# Maturing a Nanobody Against a DUF4242 Domain-Containing Protein

The target is a DUF4242 domain-containing protein from Pseudomonadota, and the binder is a nanobody.

Target sequence: MTIFSVRRRRAWVEPSQLEATAVKSERIANGQMRGRLRWIRSYILQEADGSLGSICIYEAHSAEVIAQHARLVGMPADEITPIRNTVIVQDDPIRRSRPETDAWSTRNPNRQERTEP

Starting nanobody, numbered sequentially along the chain rather than by an antibody scheme: EVQLVESGGGLVQAGESLRLSCAASGSTSNILSMGWYRQPPGKQREGVAAIESDGILSYAESVKGRFAISKANAKNTVYLQMNSLRPEDTAVYYCKVLRRLRSYWGQGTQVTVSS

Predicted structure:
Amino acid sequence: MTIFSVRRRRAWVEPSQLEATAVKSERIANGQMRGRLRWIRSYILQEADGSLGSICIYEAHSAEVIAQHARLVGMPADEITPIRNTVIVQDDPIRRSRPETDAWSTRNPNRQERTEP
Amino acid sequence: EVQLVESGGGLVQAGESLRLSCAASGSTSNILSMGWYRQPPGKQREGVAAIESDGILSYAESVKGRFAISKANAKNTVYLQMNSLRPEDTAVYYCKVLRRLRSYWGQGTQVTVSS
Repeated sequence: MTIFSVRRRRAWVEPSQLEATAVKSERIANGQMRGRLRWIRSYILQEADGSLGSICIYEAHSAEVIAQHARLVGMPADEITPIRNTVIVQDDPIRRSRPETDAWSTRNPNRQERTEP
Repeated sequence: EVQLVESGGGLVQAGESLRLSCAASGSTSNILSMGWYRQPPGKQREGVAAIESDGILSYAESVKGRFAISKANAKNTVYLQMNSLRPEDTAVYYCKVLRRLRSYWGQGTQVTVSS
């Protein structure tokens, strides 16, 4: 299998839509499409128009498999690009051991989540 | 923060059963799904089963009919009943919780199935 980058432009108006999509995406990837692709991670983007988009990293047999998964989930796959190589300099931010009641201050650095009410 | 405590792993013979449990504690509001991944020796971590907040169950094709996921009422605890175990089910099993677009992982429990 090959690793792919998948750009999804302006896919969600609110975080709750993205949450519903994420649950369905995982279900389909681990269920009916298991062995054909593997969802590795996603970066959620703040689009210029205020909506949410993503860059998702998948391992898959082909770009067509990724497009099929996107159709079953009901989300865009605007650009599907094979990743030739990976350079890791440092890990993504670690999930910190913050207090249980802490507002979400660290996962979305461009968003007000960490400092909002 | 969500904390996950797993238990129930061990060594069994092929054809036997095991039941894993995973209790979630801490900030458990807005849990979207709970479930299990496994990492076989020398392989990548793979999804096994999940239960979504609306009760939808999902399974990897390789475990359908043999494994059953369930959730205990009144507490955020999920179970994985593993029947008719095979040597290829040998793996470290990880509990995974999806809450507010964040994944939380247990420490893993070893399941070993001898022939």

Every structure and every outcome described here is a computer prediction; none comes from a laboratory measurement.

## CDR loops over the target's helices

The first variant combines G26N and S27L in CDR1, I56Y in CDR2 and S103L in CDR3. It is predicted to be strongly damaging, so the parent sequence stays as it is. In the parent, only the binder's Ile56 has a firm contact among these four, lying against the target's Arg27. Gly26, Ser27 and Ser103 have no steady partner on the target. The model cannot place this variant reliably, so the contacts do not explain the drop.

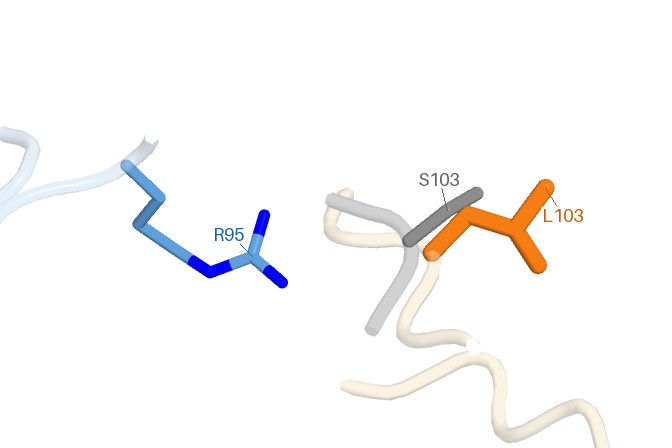
Close-up of S103L near the target's Arg95, with the old side chain in gray, the new one in orange and the target in blue. In every panel, a dashed line is a polar contact in that particular model; the discussion ignores those that don't recur across predictions.

The next variant carries Y59L in CDR2 with L98V, R100H and L101M in CDR3. Predicted affinity falls sharply, and the parent sequence is kept. The binder's Leu101 rests against the target's Leu18 and Glu19, while Leu98 only grazes Val23, Arg100 grazes Glu19 and Trp104, and Tyr59 grazes Gly31. The mutated complex has no dependable pose. Valine is smaller than leucine, which may weaken an already slight touch at Val23, but the four mutations are not separated.

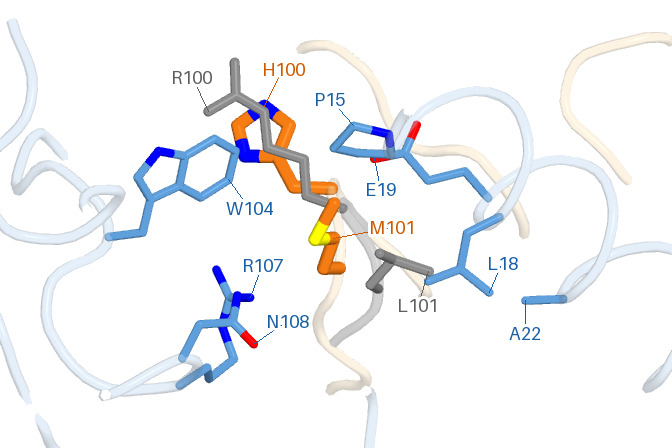
Close-up of L101M and R100H, laid onto the earlier design's pose, with the target's Pro15, Leu18, Glu19 and Ala22 among the residues drawn.

## Charged patches at Glu26, Arg27 and Arg95

Another variant joins N30G and S33K in CDR1, L57I in CDR2 and R102E in CDR3. It comes out behind in the prediction, though not by the widest of margins, and the parent sequence is unchanged. On the binder, Lys33 gains a salt bridge with the target's Glu26, and Glu102 gains one with Arg95. Residues 30 and 57 touch nothing steadily before or after. The pose shifts, however: Tyr37 no longer rests against Glu26, and Glu52 loses its packing against Arg27. Perhaps the new charge pairs do not repay those losses.

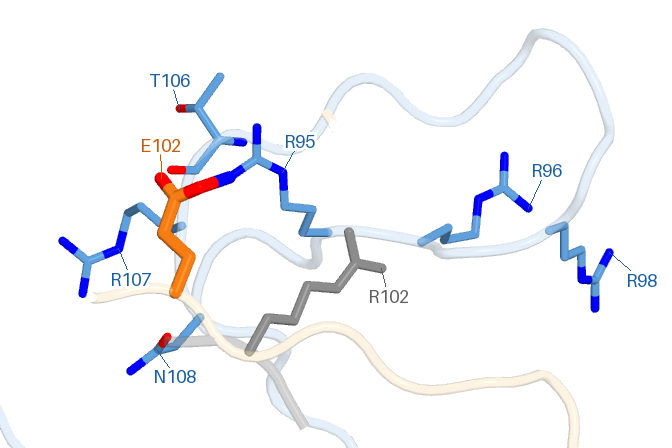
Close-up of R102E, with the target's Arg95, Arg96 and Arg98 among the residues drawn.

A smaller variant makes two CDR2 mutations, E52L and Y59L. It is predicted to be strongly damaging and is not carried forward. In the parent sequence, the binder's Glu52 lies over the target's Val23 and Arg27 and forms a salt bridge with Arg27; Tyr59 has only a glancing touch on Gly31. The new pose is too uncertain to read. A likely reason is that leucine, being uncharged, cannot keep the salt bridge, although Y59L may contribute too.

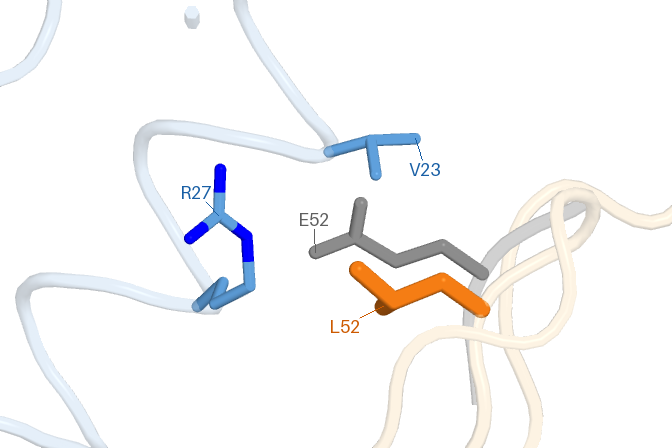
Close-up of E52L beside the target's Val23 and Arg27.

The next variant pairs S33K in CDR1 with R102Y in CDR3. Predicted affinity drops steeply, leaving the parent sequence in place. The binder's Lys33 again forms a salt bridge with the target's Glu26, and Tyr102 lies against Arg95, where Arg102 had only light contact with Arg95 and Arg96. The binder's Trp105 also reaches the target's Glu113. Yet as the pose moves, Glu52 and Ser58 lose their packing against Arg27, which may be part of the cost.

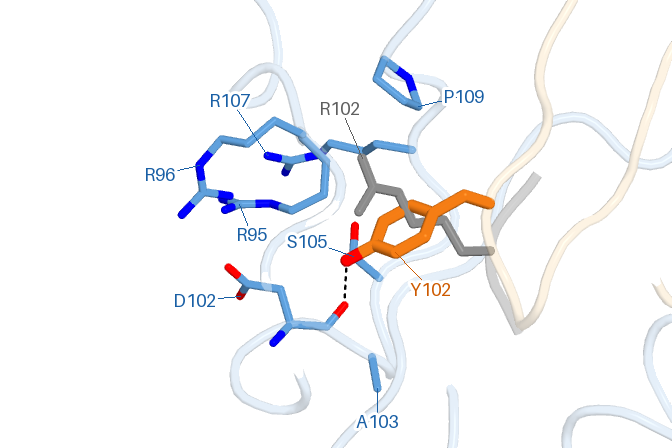
Close-up of R102Y, with the target's Arg95, Arg96 and Asp102 among the residues drawn.

S33N in CDR1 and K96H in CDR3 form the next variant. It falls far behind in the prediction, and the parent sequence remains. The binder's Lys96 makes a salt bridge with the target's Glu26, which Ser33 brushes lightly. No trustworthy pose emerges for the mutated pair. Histidine is mostly uncharged at neutral pH, so it is plausibly a weaker partner for Glu26 than lysine, but the effect of S33N is not isolated.

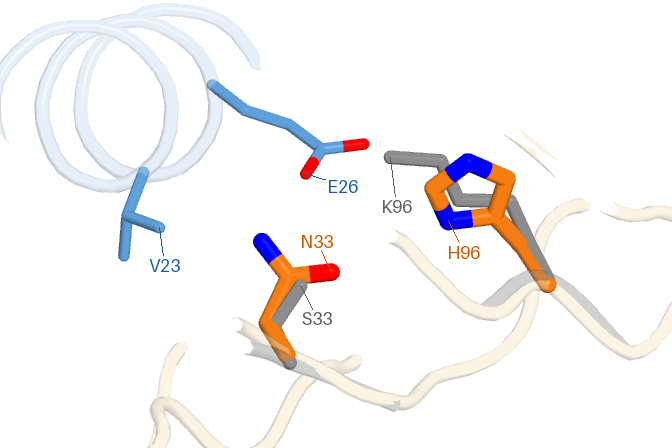
Close-up of K96H and S33N, laid onto the earlier design's pose, near the target's Val23 and Glu26.

The following variant has L32I in CDR1 and R102Y in CDR3. It is predicted to be heavily damaging, so the parent sequence still stands. The binder's Leu32 sits against the target's Glu19 and Val23, and Arg102 lightly meets Arg95 and Arg96. The model offers no settled arrangement for the replacements. Leucine and isoleucine are alike in size and greasiness, so the known contacts give no clear reason for so large a fall.

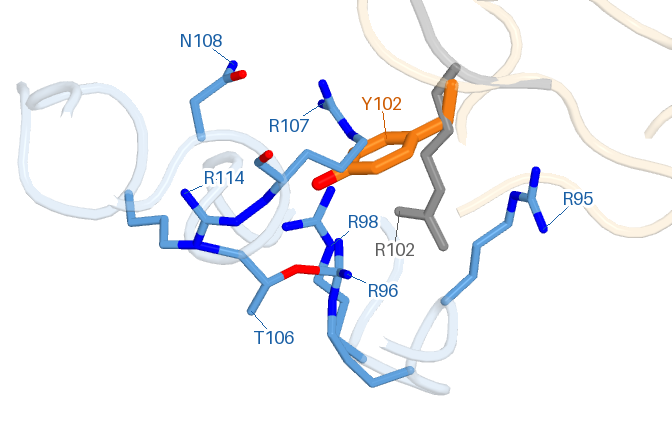
Close-up of R102Y, laid onto the earlier design's pose, with the target's Arg95, Arg96 and Arg98 among the residues drawn.

## CDR3 against Glu19, Ala22 and Val23

Next come S27K in CDR1 and L98F, R99S and R100H in CDR3. This variant is predicted to be advantageous and becomes the new parent sequence. On the binder, Phe98 now covers the target's Glu19, Ala22 and Val23, where Leu98 only skimmed Val23. The backbones of His100 and Leu101 each gain a hydrogen bond to Glu19. Residues 27 and 99 have no steady target contact in either version. The larger aromatic ring probably suits the greasy surface of Ala22 and Val23, though the four mutations arrive together.

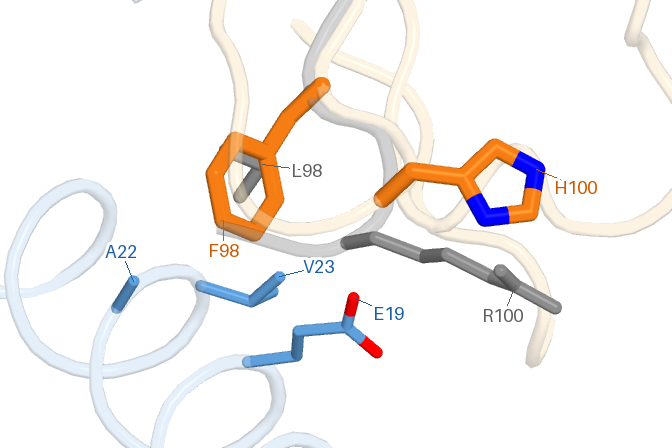
Close-up of L98F and R100H, with the old binder laid onto the new pose, near the target's Glu19, Ala22 and Val23.

From this parent, a variant makes L32I in CDR1 and F98I, L101Y and Y104R in CDR3. Predicted affinity falls a long way, and the parent sequence is retained. Before the change, the binder's Phe98 covers Glu19, Ala22 and Val23 on the target; Leu101 lies against Pro15, Leu18 and Glu19; Leu32 meets Glu19 and Val23; and Tyr104 just reaches Thr115. The new placement is unreliable. Isoleucine has less bulk than phenylalanine and may cover this patch less well, but any of the four could matter.

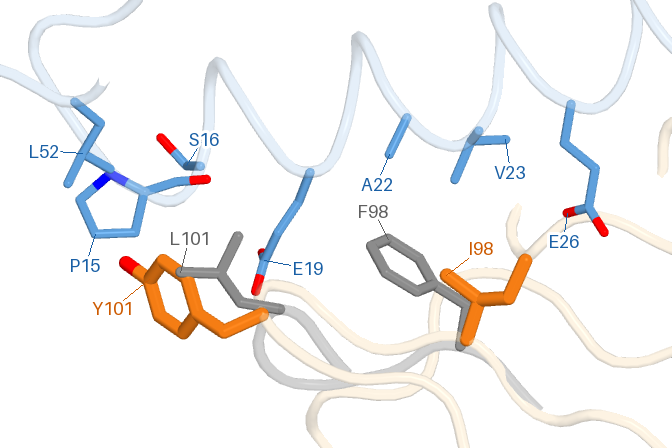
Close-up of L101Y and F98I, laid onto the earlier design's pose, with the target's Pro15, Glu19, Ala22 and Val23 among the residues drawn.

The next variant makes two CDR3 mutations, F98M and R102E. It comes out ahead in the prediction and becomes the parent sequence. The binder's Met98 keeps contact with the target's Ala22 but gives up Glu19 and Val23, and Leu101 loses its backbone hydrogen bond to Glu19. At the other site, Arg102 had been crowding Arg95, a residue of like charge; Glu102 now lies against it. Replacing repulsion with attraction is a reasonable explanation, but the pair is not tested separately.

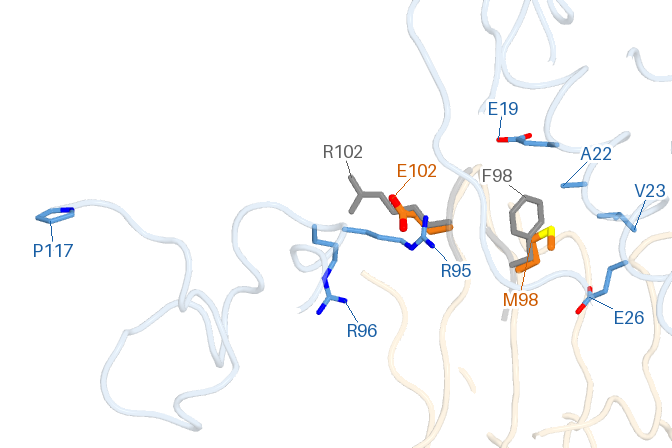
Close-up of R102E and F98M, with the target's Glu19, Ala22, Val23 and Arg95 among the residues drawn.

## CDR1, CDR2 and the CDR3 tip

I56T in CDR2 joins H100K, L101W and E102S in CDR3. The variant is predicted to be severely damaging, and the parent sequence holds. On the binder, Thr56 only skims the target's Arg27, where Ile56 had packed, and Ser102 gives up Arg95 for a faint touch on Glu113. Lys100 stays near Glu19 but without the hydrogen bond His100 had. Trp101 leaves Leu18 and Glu19 for Arg111 and Gln112, perhaps because it is too large for leucine's place. Met98 gains contacts with Glu26 and Trp39, which evidently do not compensate in the prediction.

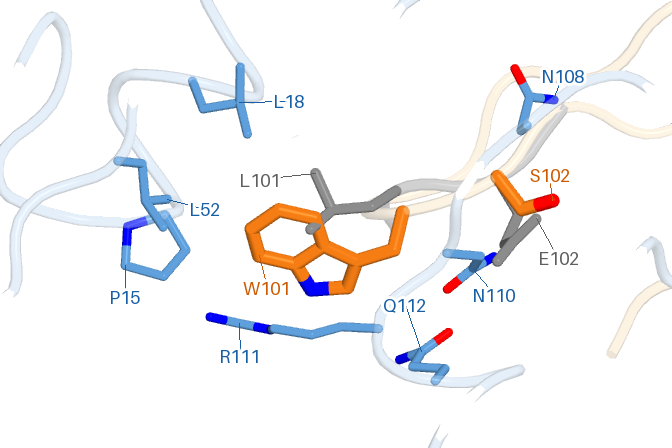
Close-up of L101W and E102S, with the old binder laid onto the new pose, and the target's Pro15, Leu18, Arg111 and Gln112 among the residues drawn.

Another variant combines N30D in CDR1, E52I in CDR2, and M98V and Y104H in CDR3. Its predicted affinity is far lower, so the parent sequence does not change. The binder's Glu52 had held a salt bridge with the target's Arg27, Met98 had touched Ala22, and Asn30 and Tyr104 had made slight contact with Glu19 and Arg96. The modelled pose cannot be trusted. As with leucine earlier, isoleucine at 52 has no charge to offer Arg27, a probable but unisolated cause.

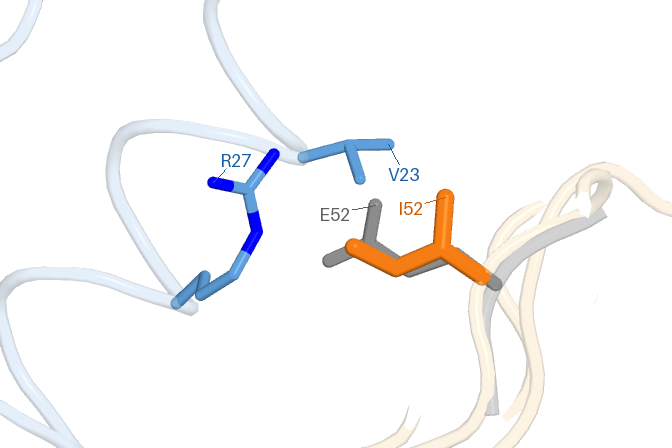
Close-up of E52I, laid onto the earlier design's pose, near the target's Val23 and Arg27.

N30K and L32R in CDR1, I56Y in CDR2 and E102R in CDR3 make up the next variant. It lands far behind in the prediction and is set aside. The parent sequence has the binder's Leu32 against the target's Glu19 and Val23, Ile56 against Arg27 and Glu102 against Arg95, with Asn30 near Glu19. Where the new side chains go is unclear. E102R restores a positive charge near Arg95, which may contribute through repulsion.

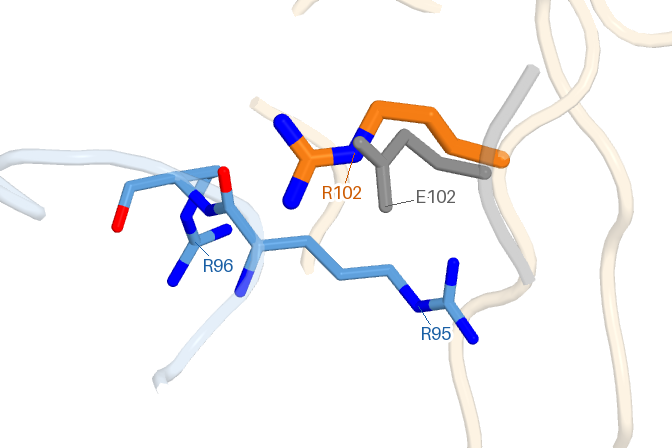
Close-up of E102R, laid onto the earlier design's pose, near the target's Arg95 and Arg96.

A two-mutation variant brings S58L in CDR2 and E102D in CDR3. It is predicted to be strongly damaging, and the parent sequence persists. Locally, the contacts look favorable: the binder's Leu58 packs against the target's Arg27, which Ser58 had merely grazed, and Asp102 forms a salt bridge with Arg95. Tyr37 does lose its packing against Glu26 as the pose shifts. That single loss hardly accounts for the size of the fall, which remains unexplained.

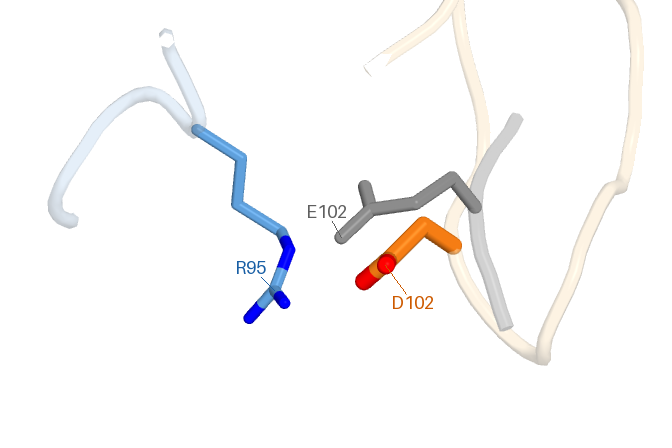
Close-up of E102D beside the target's Arg95.

The next variant places N30D and L32K in CDR1, I56K in CDR2 and L101K in CDR3. Predicted affinity collapses, and the parent sequence is kept. The binder's Leu32 had met the target's Glu19 and Val23, Ile56 had covered Arg27, and Leu101 had rested on Leu18 and Glu19; Asn30 only brushed Glu19. The new pose is not dependable. Three lysines in place of greasy side chains are probably a poor match for these packed positions, though no single mutation can be blamed.

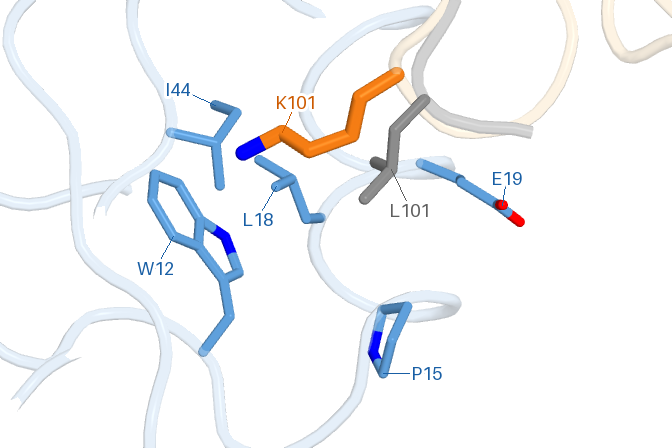
Close-up of L101K, laid onto the earlier design's pose, with the target's Pro15, Leu18 and Glu19 among the residues drawn.

K27F in CDR1 and M98F in CDR3 are made together in the next variant. It is predicted to be advantageous and replaces the parent sequence. The binder's Phe98 again spreads over the target's Glu19, Ala22 and Val23, while Phe27 has no steady target contact, as Lys27 had none. Elsewhere on the binder, Glu1 reaches Arg98, Leu101 reaches Pro15 and the backbone of His100 bonds to Glu19, although Leu32 loses Val23. Phenylalanine's greater bulk may explain the broader cover, but the share due to K27F is unknown.

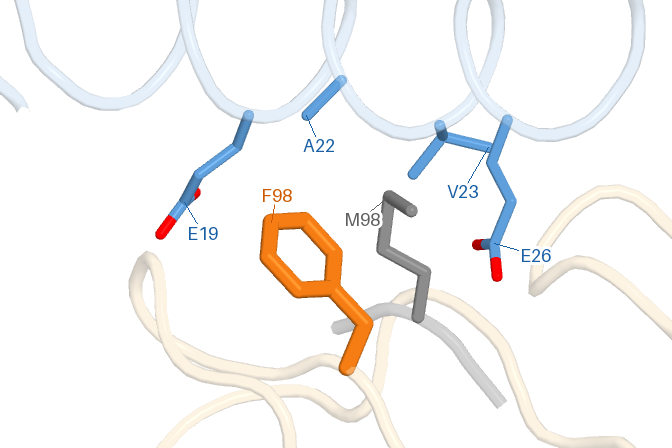
Close-up of M98F, with the target's Glu19, Ala22, Val23 and Glu26 drawn.

This is the best design overall, with predicted affinity far above the start. It differs by S27F, L98F, R99S, R100H and R102E.

Final nanobody: EVQLVESGGGLVQAGESLRLSCAASGFTSNILSMGWYRQPPGKQREGVAAIESDGILSYAESVKGRFAISKANAKNTVYLQMNSLRPEDTAVYYCKVFSHLESYWGQGTQVTVSS

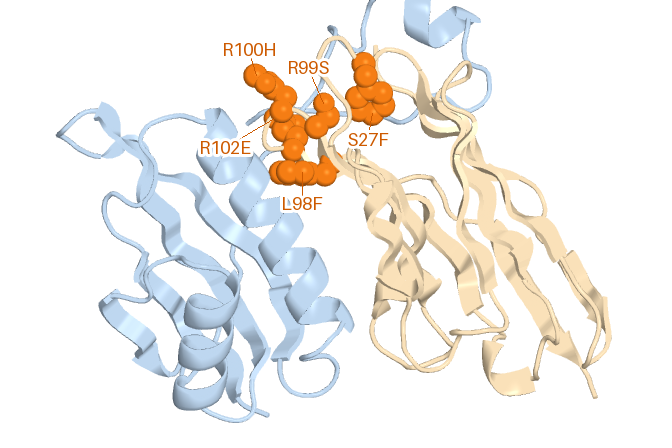
The whole final complex, with the target in pale blue, the binder in pale orange and the side chains that differ from the start as orange spheres.

## What this target wants from a binder

The predictions favor a large, greasy side chain at binder position 98, over the target's Glu19, Ala22 and Val23. Phenylalanine appears in two advantageous variants and methionine in one, while variants with valine or isoleucine fall far behind, always with other mutations alongside.

Leucine is the safest choice at 32 and 101, since every variant that replaces either is predicted to be damaging. Position 56 similarly favors keeping isoleucine against Arg27; threonine, tyrosine and lysine all appear in damaging variants.

Charge matters around the edges. Glu52 pairs with Arg27, and both variants that replace it with a greasy residue do badly. Lys96 pairs with Glu26, and its one tested replacement, histidine, also sits in a damaging variant. At 102, glutamate facing Arg95 is part of the best design, but it also appears in a losing variant, and aspartate fares badly despite its salt bridge. A matched charge is therefore helpful at most, not sufficient.

The predictions advise against adding a lysine at 33 merely to reach Glu26: both variants that do so come out behind. Position 27 has no steady target contact, so its role stays open. Because nearly every lesson comes from combined mutations, each is best treated as a hypothesis to test one mutation at a time.